The binder covered a surface of a bacterial TIGR02757 family protein made of loops and short helical stretches, where exposed aromatic side chains lay among charged and small polar ones. The effects described here are what a structure prediction model expects, for structures and outcomes alike, and real binding may differ.

Target: MELKAVLDNLYASRSPRHLANDPLSFCHRYASPADREIAGLLASCLAYGNVKIILRNLATVFGAVGPSPRRFVEEFEPEAGMRLFAGFKHRFNDGRDLCALFLAARTMIEEADTIGDFFLGCHDPEAEDITPSLTEFSSAILAFDYSPVFGTAAIPADSAFPFFFPSPASGSACKRLCMFLRWMVRADDGIDLGLWKEISPAQLVIPVDTHIHRIARNLGLTARRQADWRTAREITAALRRLDPDDPVKYDFSLCHLGISEGCDGTVTPLCEACPVVKCCAGELS

Starting minibinder: SRYILLSGKQLAEFKDALAAGDRKLAKEHLEELKEMKKDFIEEVGAARQVVAESDDPSLSDEEKERRMQAFQDTMDTLETMYQYAKQLYNS

Folding the sequences together gives this model.
Amino acid sequence: MELKAVLDNLYASRSPRHLANDPLSFCHRYASPADREIAGLLASCLAYGNVKIILRNLATVFGAVGPSPRRFVEEFEPEAGMRLFAGFKHRFNDGRDLCALFLAARTMIEEADTIGDFFLGCHDPEAEDITPSLTEFSSAILAFDYSPVFGTAAIPADSAFPFFFPSPASGSACKRLCMFLRWMVRADDGIDLGLWKEISPAQLVIPVDTHIHRIARNLGLTARRQADWRTAREITAALRRLDPDDPVKYDFSLCHLGISEGCDGTVTPLCEACPVVKCCAGELS
Amino acid sequence: SRYILLSGKQLAEFKDALAAGDRKLAKEHLEELKEMKKDFIEEVGAARQVVAESDDPSLSDEEKERRMQAFQDTMDTLETMYQYAKQLYNS
Repeated sequence: MELKAVLDNLYASRSPRHLANDPLSFCHRYASPADREIAGLLASCLAYGNVKIILRNLATVFGAVGPSPRRFVEEFEPEAGMRLFAGFKHRFNDGRDLCALFLAARTMIEEADTIGDFFLGCHDPEAEDITPSLTEFSSAILAFDYSPVFGTAAIPADSAFPFFFPSPASGSACKRLCMFLRWMVRADDGIDLGLWKEISPAQLVIPVDTHIHRIARNLGLTARRQADWRTAREITAALRRLDPDDPVKYDFSLCHLGISEGCDGTVTPLCEACPVVKCCAGELS
Repeated sequence: SRYILLSGKQLAEFKDALAAGDRKLAKEHLEELKEMKKDFIEEVGAARQVVAESDDPSLSDEEKERRMQAFQDTMDTLETMYQYAKQLYNS
């Protein structure tokens, strides 16, 4: 069976019910594009660790943010935010890091009106993929003045804020930023939002974590054993041969295949019902 | 380095939970330290690969070696912190 046909069938089976266990659900709570892109930045940045804890902590953050993430960011005051989020902790990010993220969002919308327009200012539409654009975006954000939050010119060495904005230049797979870009750029298909219409989905790079990496190897999309930026680009190039205009369209469905907790990349009885079994090599060791 | 400082903060939370007798919370912090170690080692490994493959003329062979040693020192420290915490938990 041809891999494209299998993956297209998987994509067609995508369901909004899978949003209930996906941080992207927090974007779908709002109607306005201006609110949705702020929600997307917050939700994607915290989307690491155990999914139930991610959703719980996001619910706390969005409860404090209120009915308009855009207005909250426009009105954000670092001193008040530091009091509001004084007890916040998610993995190694604390309330200072969250306030720095709000300040970063405020700075972007003050400069460019939207995060999307700020990203567009970093974007090279002629590049092979998003690599130079994402590198510039991450670098520009980390260069903002965060002294209103941290009290110092440099971001403190004991802050995890910089981990919200990794760079392809470091070799990082940049999973959370790639996921954010997928949400913003891919046309609205009931899952992704299609908010940033001036950036082509053809340039996106698939968000890669350990799970997607294992599935991609089993489907023959990469032989590389490292889940780094180079591997993310290689997987994306393989998918681009199947759909040159929208290579990352398959990500959500592949993610939720793995999130069902049935597939760890090895051959099991669950493989009999797996939608991709006929293309899957399965790891025996 | 940032990885070491963040892991040190997590280790302190683990030790506080253990001293308070809250073994369930201490186990949660130990698992978090394990996951932080795994994540940081993968990021450091990716950074090592970028440095090793760089053709940047401003990056001498001696500077590449110095950075490779600093990466290795960080990975060793993170492993040591995790093994120390695991030993405390199991004692």

The binder's first helix lay against target residues 156 to 163, while its second ran from target R91 and F92 past S172 to R230. Below, positions up to 53 belong to the binder and those from 89 onward to the target. Each variant carried two mutations and was compared with the template, the best design so far.

## Variant 1

R2->L and Y3->V changed the first helix. R2 had hydrogen-bonded to the backbone of target P156 and S159 and packed against A157, P162 and F163, while Y3 also leaned on F163. The variant underperformed by a wide margin in silico, and could not be placed reliably. Leucine's side chain cannot donate hydrogen bonds and valine offers less surface than tyrosine, so either loss could have mattered.

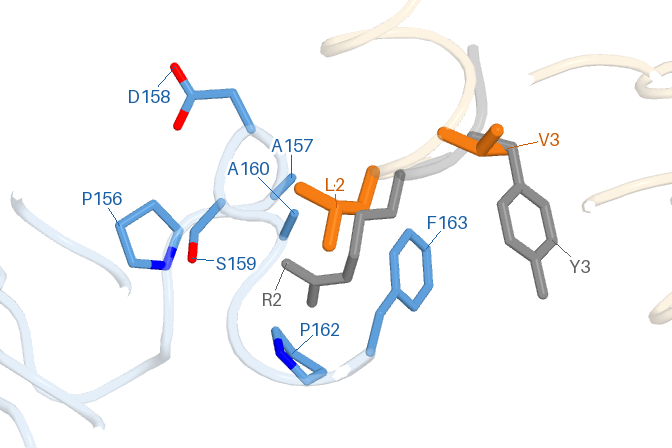
R2->L and Y3->V near target P156, S159 and F163, with old side chains gray, new ones orange and target residues blue. The close-ups each come from a single predicted structure, whose polar contacts are dashed; only those that persist from model to model count as bonds in the text.

## Variant 2

L5->T replaced a leucine resting on target A157, and K38->E reversed a charge that only grazed T210. In silico, the pair outperformed the template and was carried forward. T5 touched both A157 and D158, E38 made no lasting contact, and binder A47 gained a backbone hydrogen bond to target S170. A small polar residue may suit the edge of this loop, though neither mutation was tested alone.

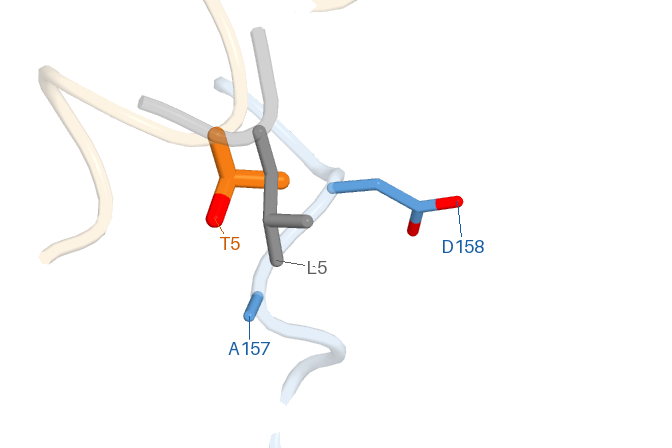
L5->T beside target A157 and D158.

## Variant 3

E43->D shortened a side chain hydrogen-bonded to target S172, and V50->N replaced one that brushed A169, S170 and G171. This design fell far short of the template in silico. N50 formed a hydrogen bond to D228, but D43 lost its hold on the target, and binder F40 came away from F92 and F163. Aspartate was probably too short to reach S172.

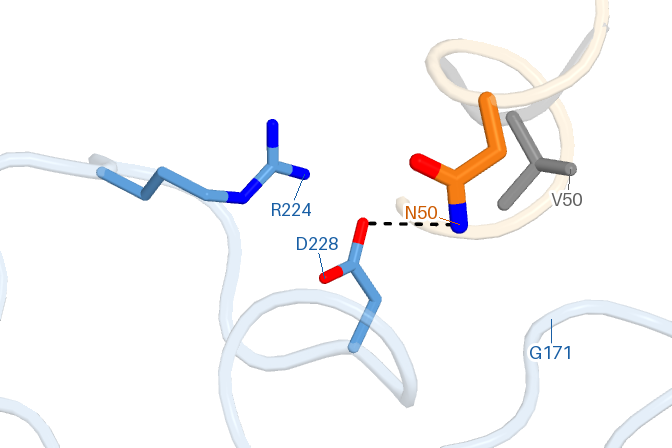
V50->N among target G171, R224 and D228.

## Variant 4

R2->H altered the arginine bonded to the target backbone, and M36->Y enlarged a residue packed on F92. The result was severe underperformance in silico, with no dependable pose. Histidine lacks arginine's reach, and a rigid tyrosine may not fit where methionine did.

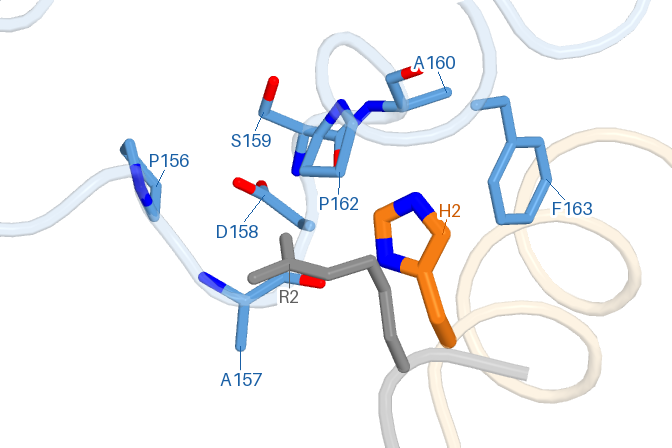
R2->H beside target P156, S159 and F163.

## Variant 5

E42->V changed a residue with a backbone hydrogen bond to target Q226, and A47->G one with a backbone bond to S170. Together they underperformed in silico. Both bonds disappeared, as did the packing of binder F40 on F92 and F163. Valine and glycine favor helices less than the residues they replaced, which may have unsettled the second helix.

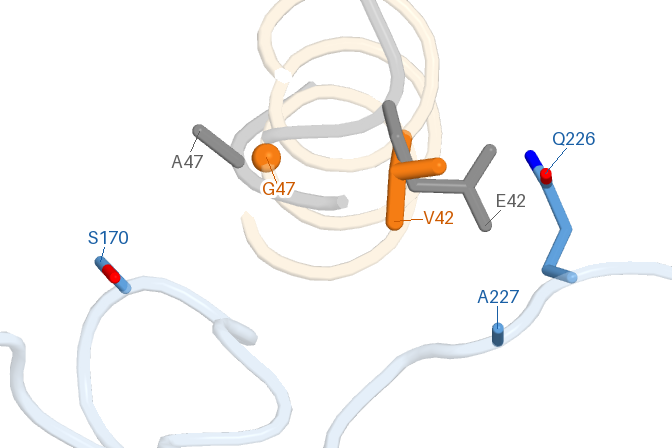
E42->V and A47->G near target S170, Q226 and A227.

## Variant 6

R2->K kept the positive charge beside target P156 and S159, while E32->A removed a salt bridge to R91. The variant underperformed heavily in silico, and its position on the target became uncertain. Lysine may be unable to copy arginine's forked hydrogen bonding, although the missing acid could also be responsible.

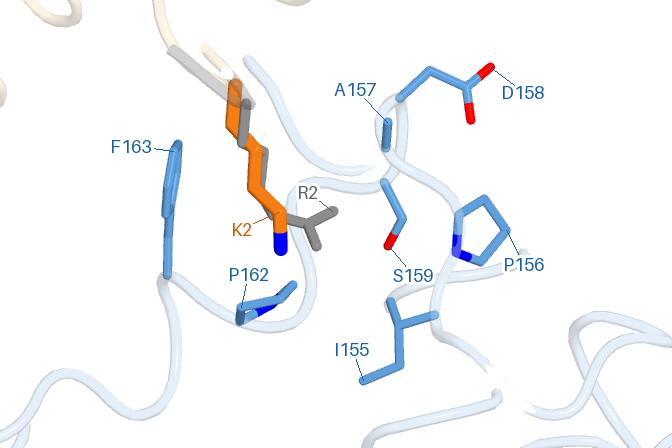
R2->K beside target P156, S159 and F163.

## Variant 7

Y3->P removed a ring lying on target F163, and E42->H changed the residue bonded to Q226. In silico performance dropped far below the template's, with no convincing complex. Proline offers no aromatic surface and restricts the backbone, but histidine's share of the effect is unknown.

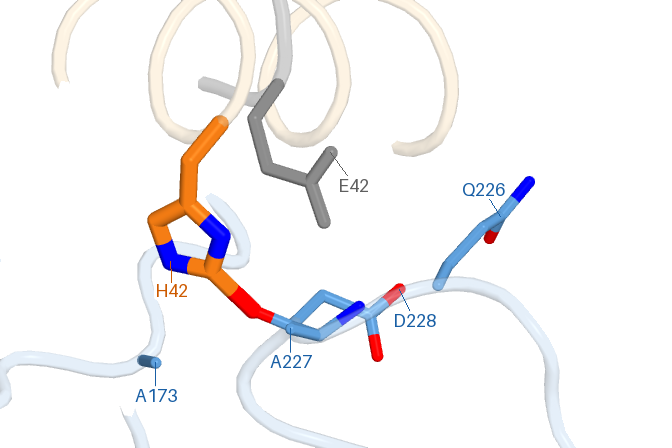
E42->H near target Q226, A227 and D228.

## Variant 8

L6->M replaced a leucine packed against target D158, A160 and F163, and E35->M removed a salt bridge to R91. The double methionine variant underperformed greatly in silico and found no reliable pose. Position 6 stayed hydrophobic, suggesting that leucine's branched shape, the charge at 35, or both were important.

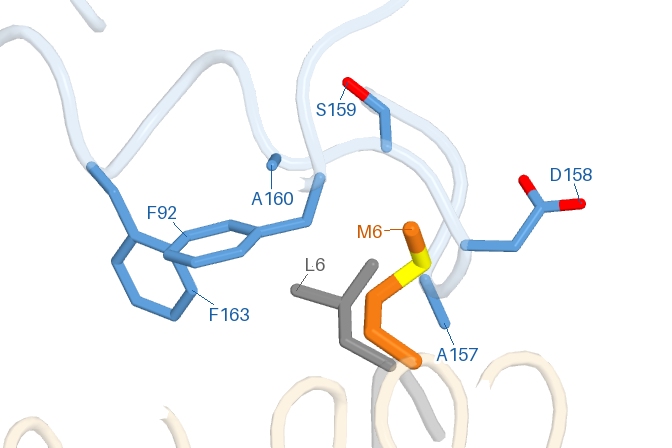
L6->M near target D158, A160 and F163.

## Variant 9

L6->A trimmed the leucine on target F163, and E35->D shortened the acid paired with R91. Here the template outperformed the variant by far in silico. D35 kept the salt bridge, but the binder shifted: A6 and Y3 now touched F92, and R2 lost P156, A157 and F163. Leucine's bulk may have held the first helix in register.

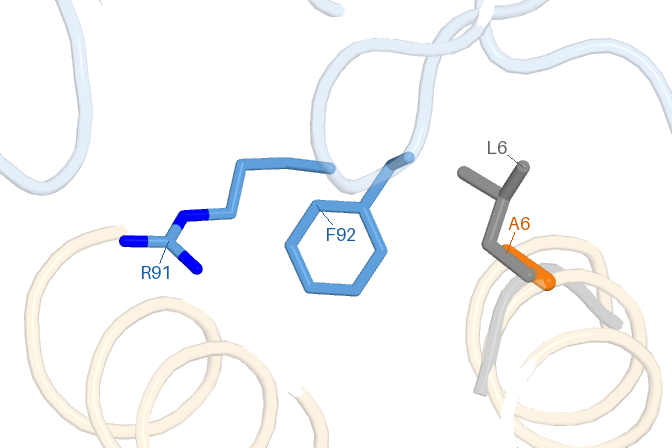
L6->A near target R91 and F92.

## Variant 10

E35->Q neutralized a partner of target R91, and M36->R put a charge where methionine had packed on F92. The combination underperformed sharply in silico, leaving the binding mode unresolved. Removing an acid and adding a base so near R91 plausibly turned attraction into repulsion.

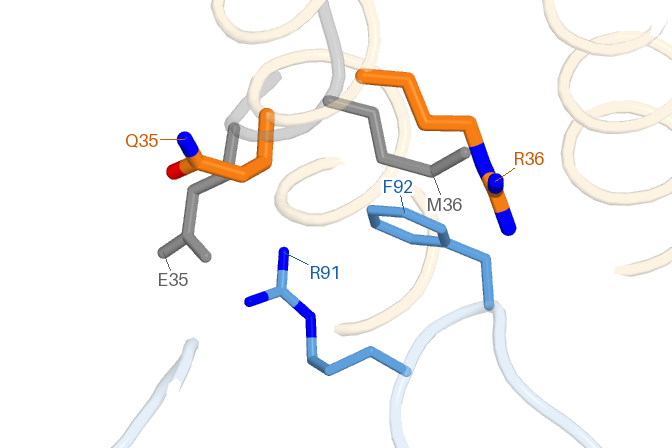
M36->R and E35->Q facing target R91 and F92.

## Variant 11

E32->M removed a salt bridge to target R91, and A46->L enlarged a residue sitting against G171. A large underperformance in silico followed, and no pose could be trusted. Besides the lost charge pair, leucine may have been too bulky for a spot where the helix passed close to the target backbone.

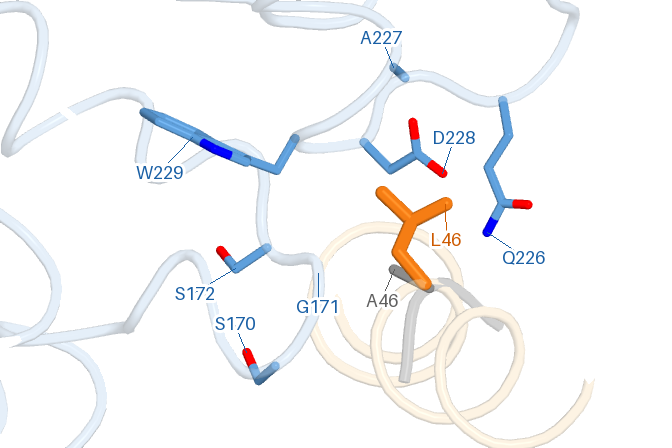
A46->L near target S170, G171 and D228.

## Variant 12

R2->L again removed the hydrogen bonds to target P156 and S159, this time with E32->D shortening a partner of R91. The pair ranked far below the template in silico, without a settled placement. Since position 32 kept its charge, the missing arginine seems the likelier cause.

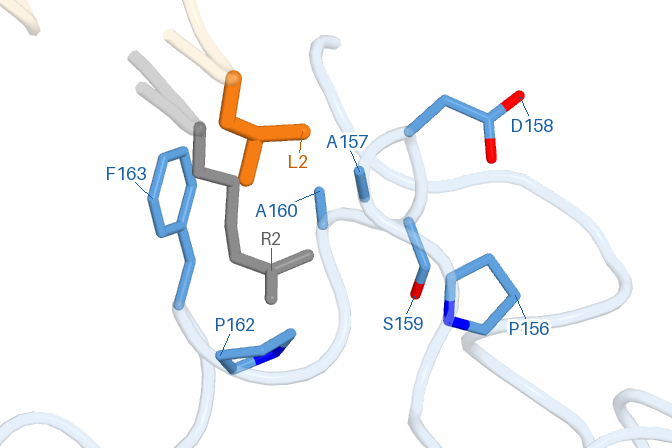
R2->L beside target P156, S159 and F163.

## Variant 13

A47->Q lengthened the residue whose backbone bonded to target S170, and V50->A shrank one lightly touching A169, S170 and G171. This variant strongly outperformed the template in silico and took its place. Q47 packed on S170, while A50 only skimmed the loop. Binder A46 exchanged G171 for D228, and E53 added a salt bridge to R224, although it also neared the like-charged D228 and binder E13 lost its bridge to K89. The two mutations may together have let the second helix settle toward R224 and D228.

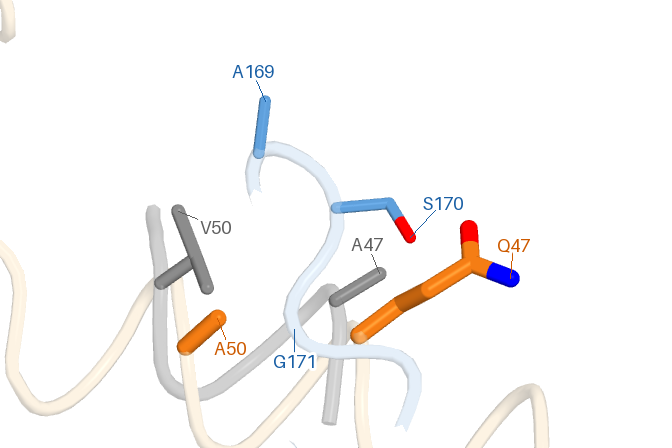
V50->A and A47->Q beside target A169, S170 and G171.

## Variant 14

Q49->Y replaced a residue packed on target Q226, and E53->Q neutralized the acid bridging R224 and R230. Against the new template, the design underperformed drastically in silico and had no credible pose. Glutamine cannot form either salt bridge, a likely cost, and tyrosine may also have crowded Q226.

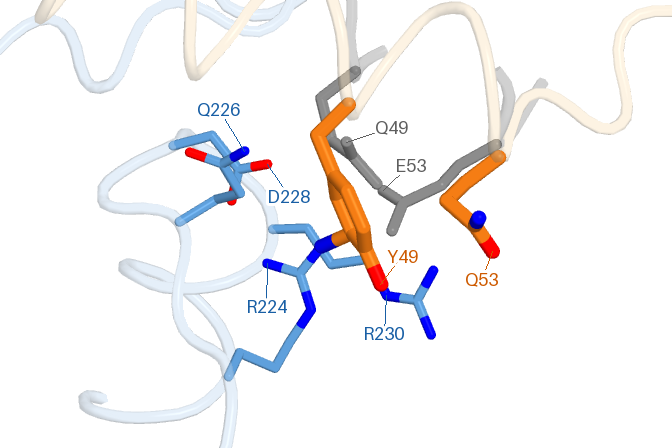
E53->Q and Q49->Y near target R224, Q226, D228 and R230.

## Variant 15

R2->F and E43->F put aromatic rings in place of hydrogen-bonding partners of the target, the first at P156 and S159 and the second at S172. The outcome in silico was much poorer, with the binder's location in doubt. Extra hydrophobic surface apparently could not replace those directional bonds.

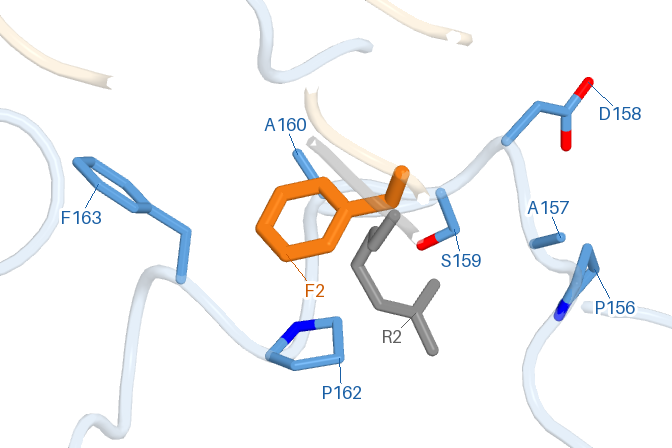
R2->F beside target P156, S159 and F163.

## Variant 16

L6->E charged the position packed on target D158, A160 and F163, and E35->D shortened an acid that now hardly reached R91. This pair, too, underperformed steeply in silico and gave no firm pose. A carboxylate between a phenylalanine and another acid was probably the larger problem.

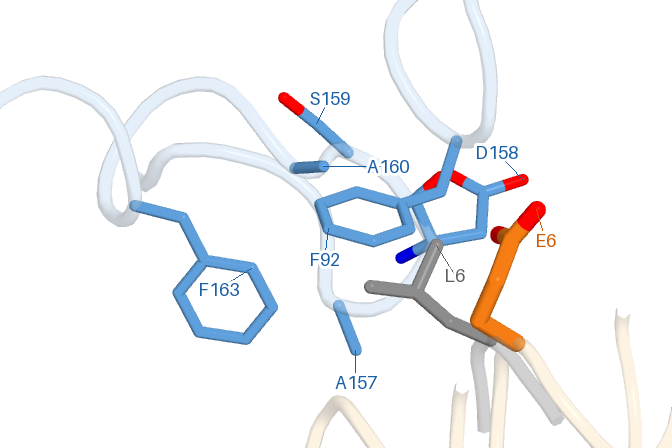
L6->E near target D158, A160 and F163.

## Variant 17

E32->T removed a salt bridge to target R91, and F40->Q replaced a ring touching both F92 and F163. The variant underperformed in silico. T32 made no persistent contact and Q40 reached only F92, although binder E13 regained K89. That recovered bridge seemingly did not offset the losses.

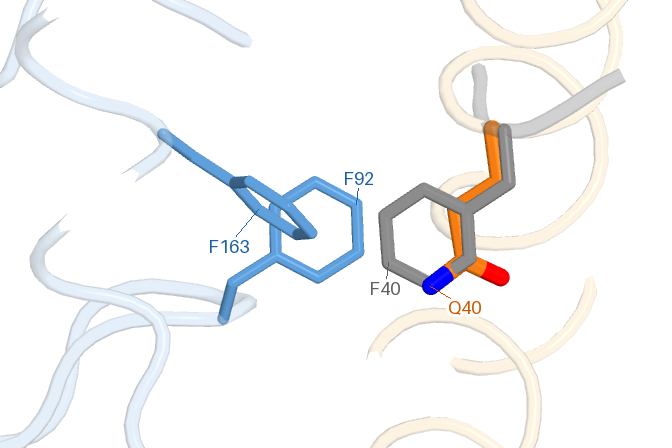
F40->Q beside target F92 and F163.

## What the target wants

The best design overall was variant 13, carrying L5->T, K38->E, A47->Q and V50->A. It far outperformed the starting design in silico, with a confidently predicted interface.

Final minibinder: SRYITLSGKQLAEFKDALAAGDRKLAKEHLEELKEMKEDFIEEVGAQRQAVAESDDPSLSDEEKERRMQAFQDTMDTLETMYQYAKQLYNS

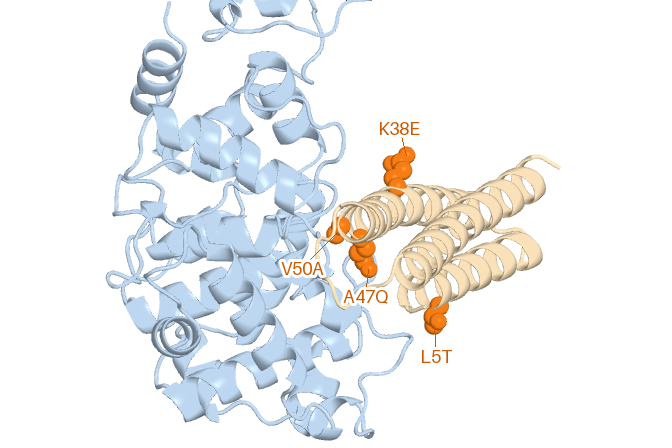
The final complex, with the target pale blue, the binder pale orange and side chains that differ from the start as orange spheres.

Because mutations came in pairs, the preferences at single positions remain inferences. The predictions favor arginine at binder position 2, donating hydrogen bonds to the backbone of target P156 and S159; every variant lacking it lost a reliable pose. They also favor hydrophobic cover for target F92 and F163, supplied by Y3, L6, M36 and F40, with leucine's size and shape preferred at position 6.

Along the second helix, the modelled interface favors acids facing the target's arginines: E32 and D39 at R91, and E53 at R224 and R230. Glutamate at 43 reaches S172, and the target's loop around S170 appears to suit glutamine at 47 with small residues at 46 and 50. The predictions argue against neutralizing those acids where tested, shortening E43, adding bulk at 46, weakening the helices with glycine or proline, or placing charges against the two phenylalanines.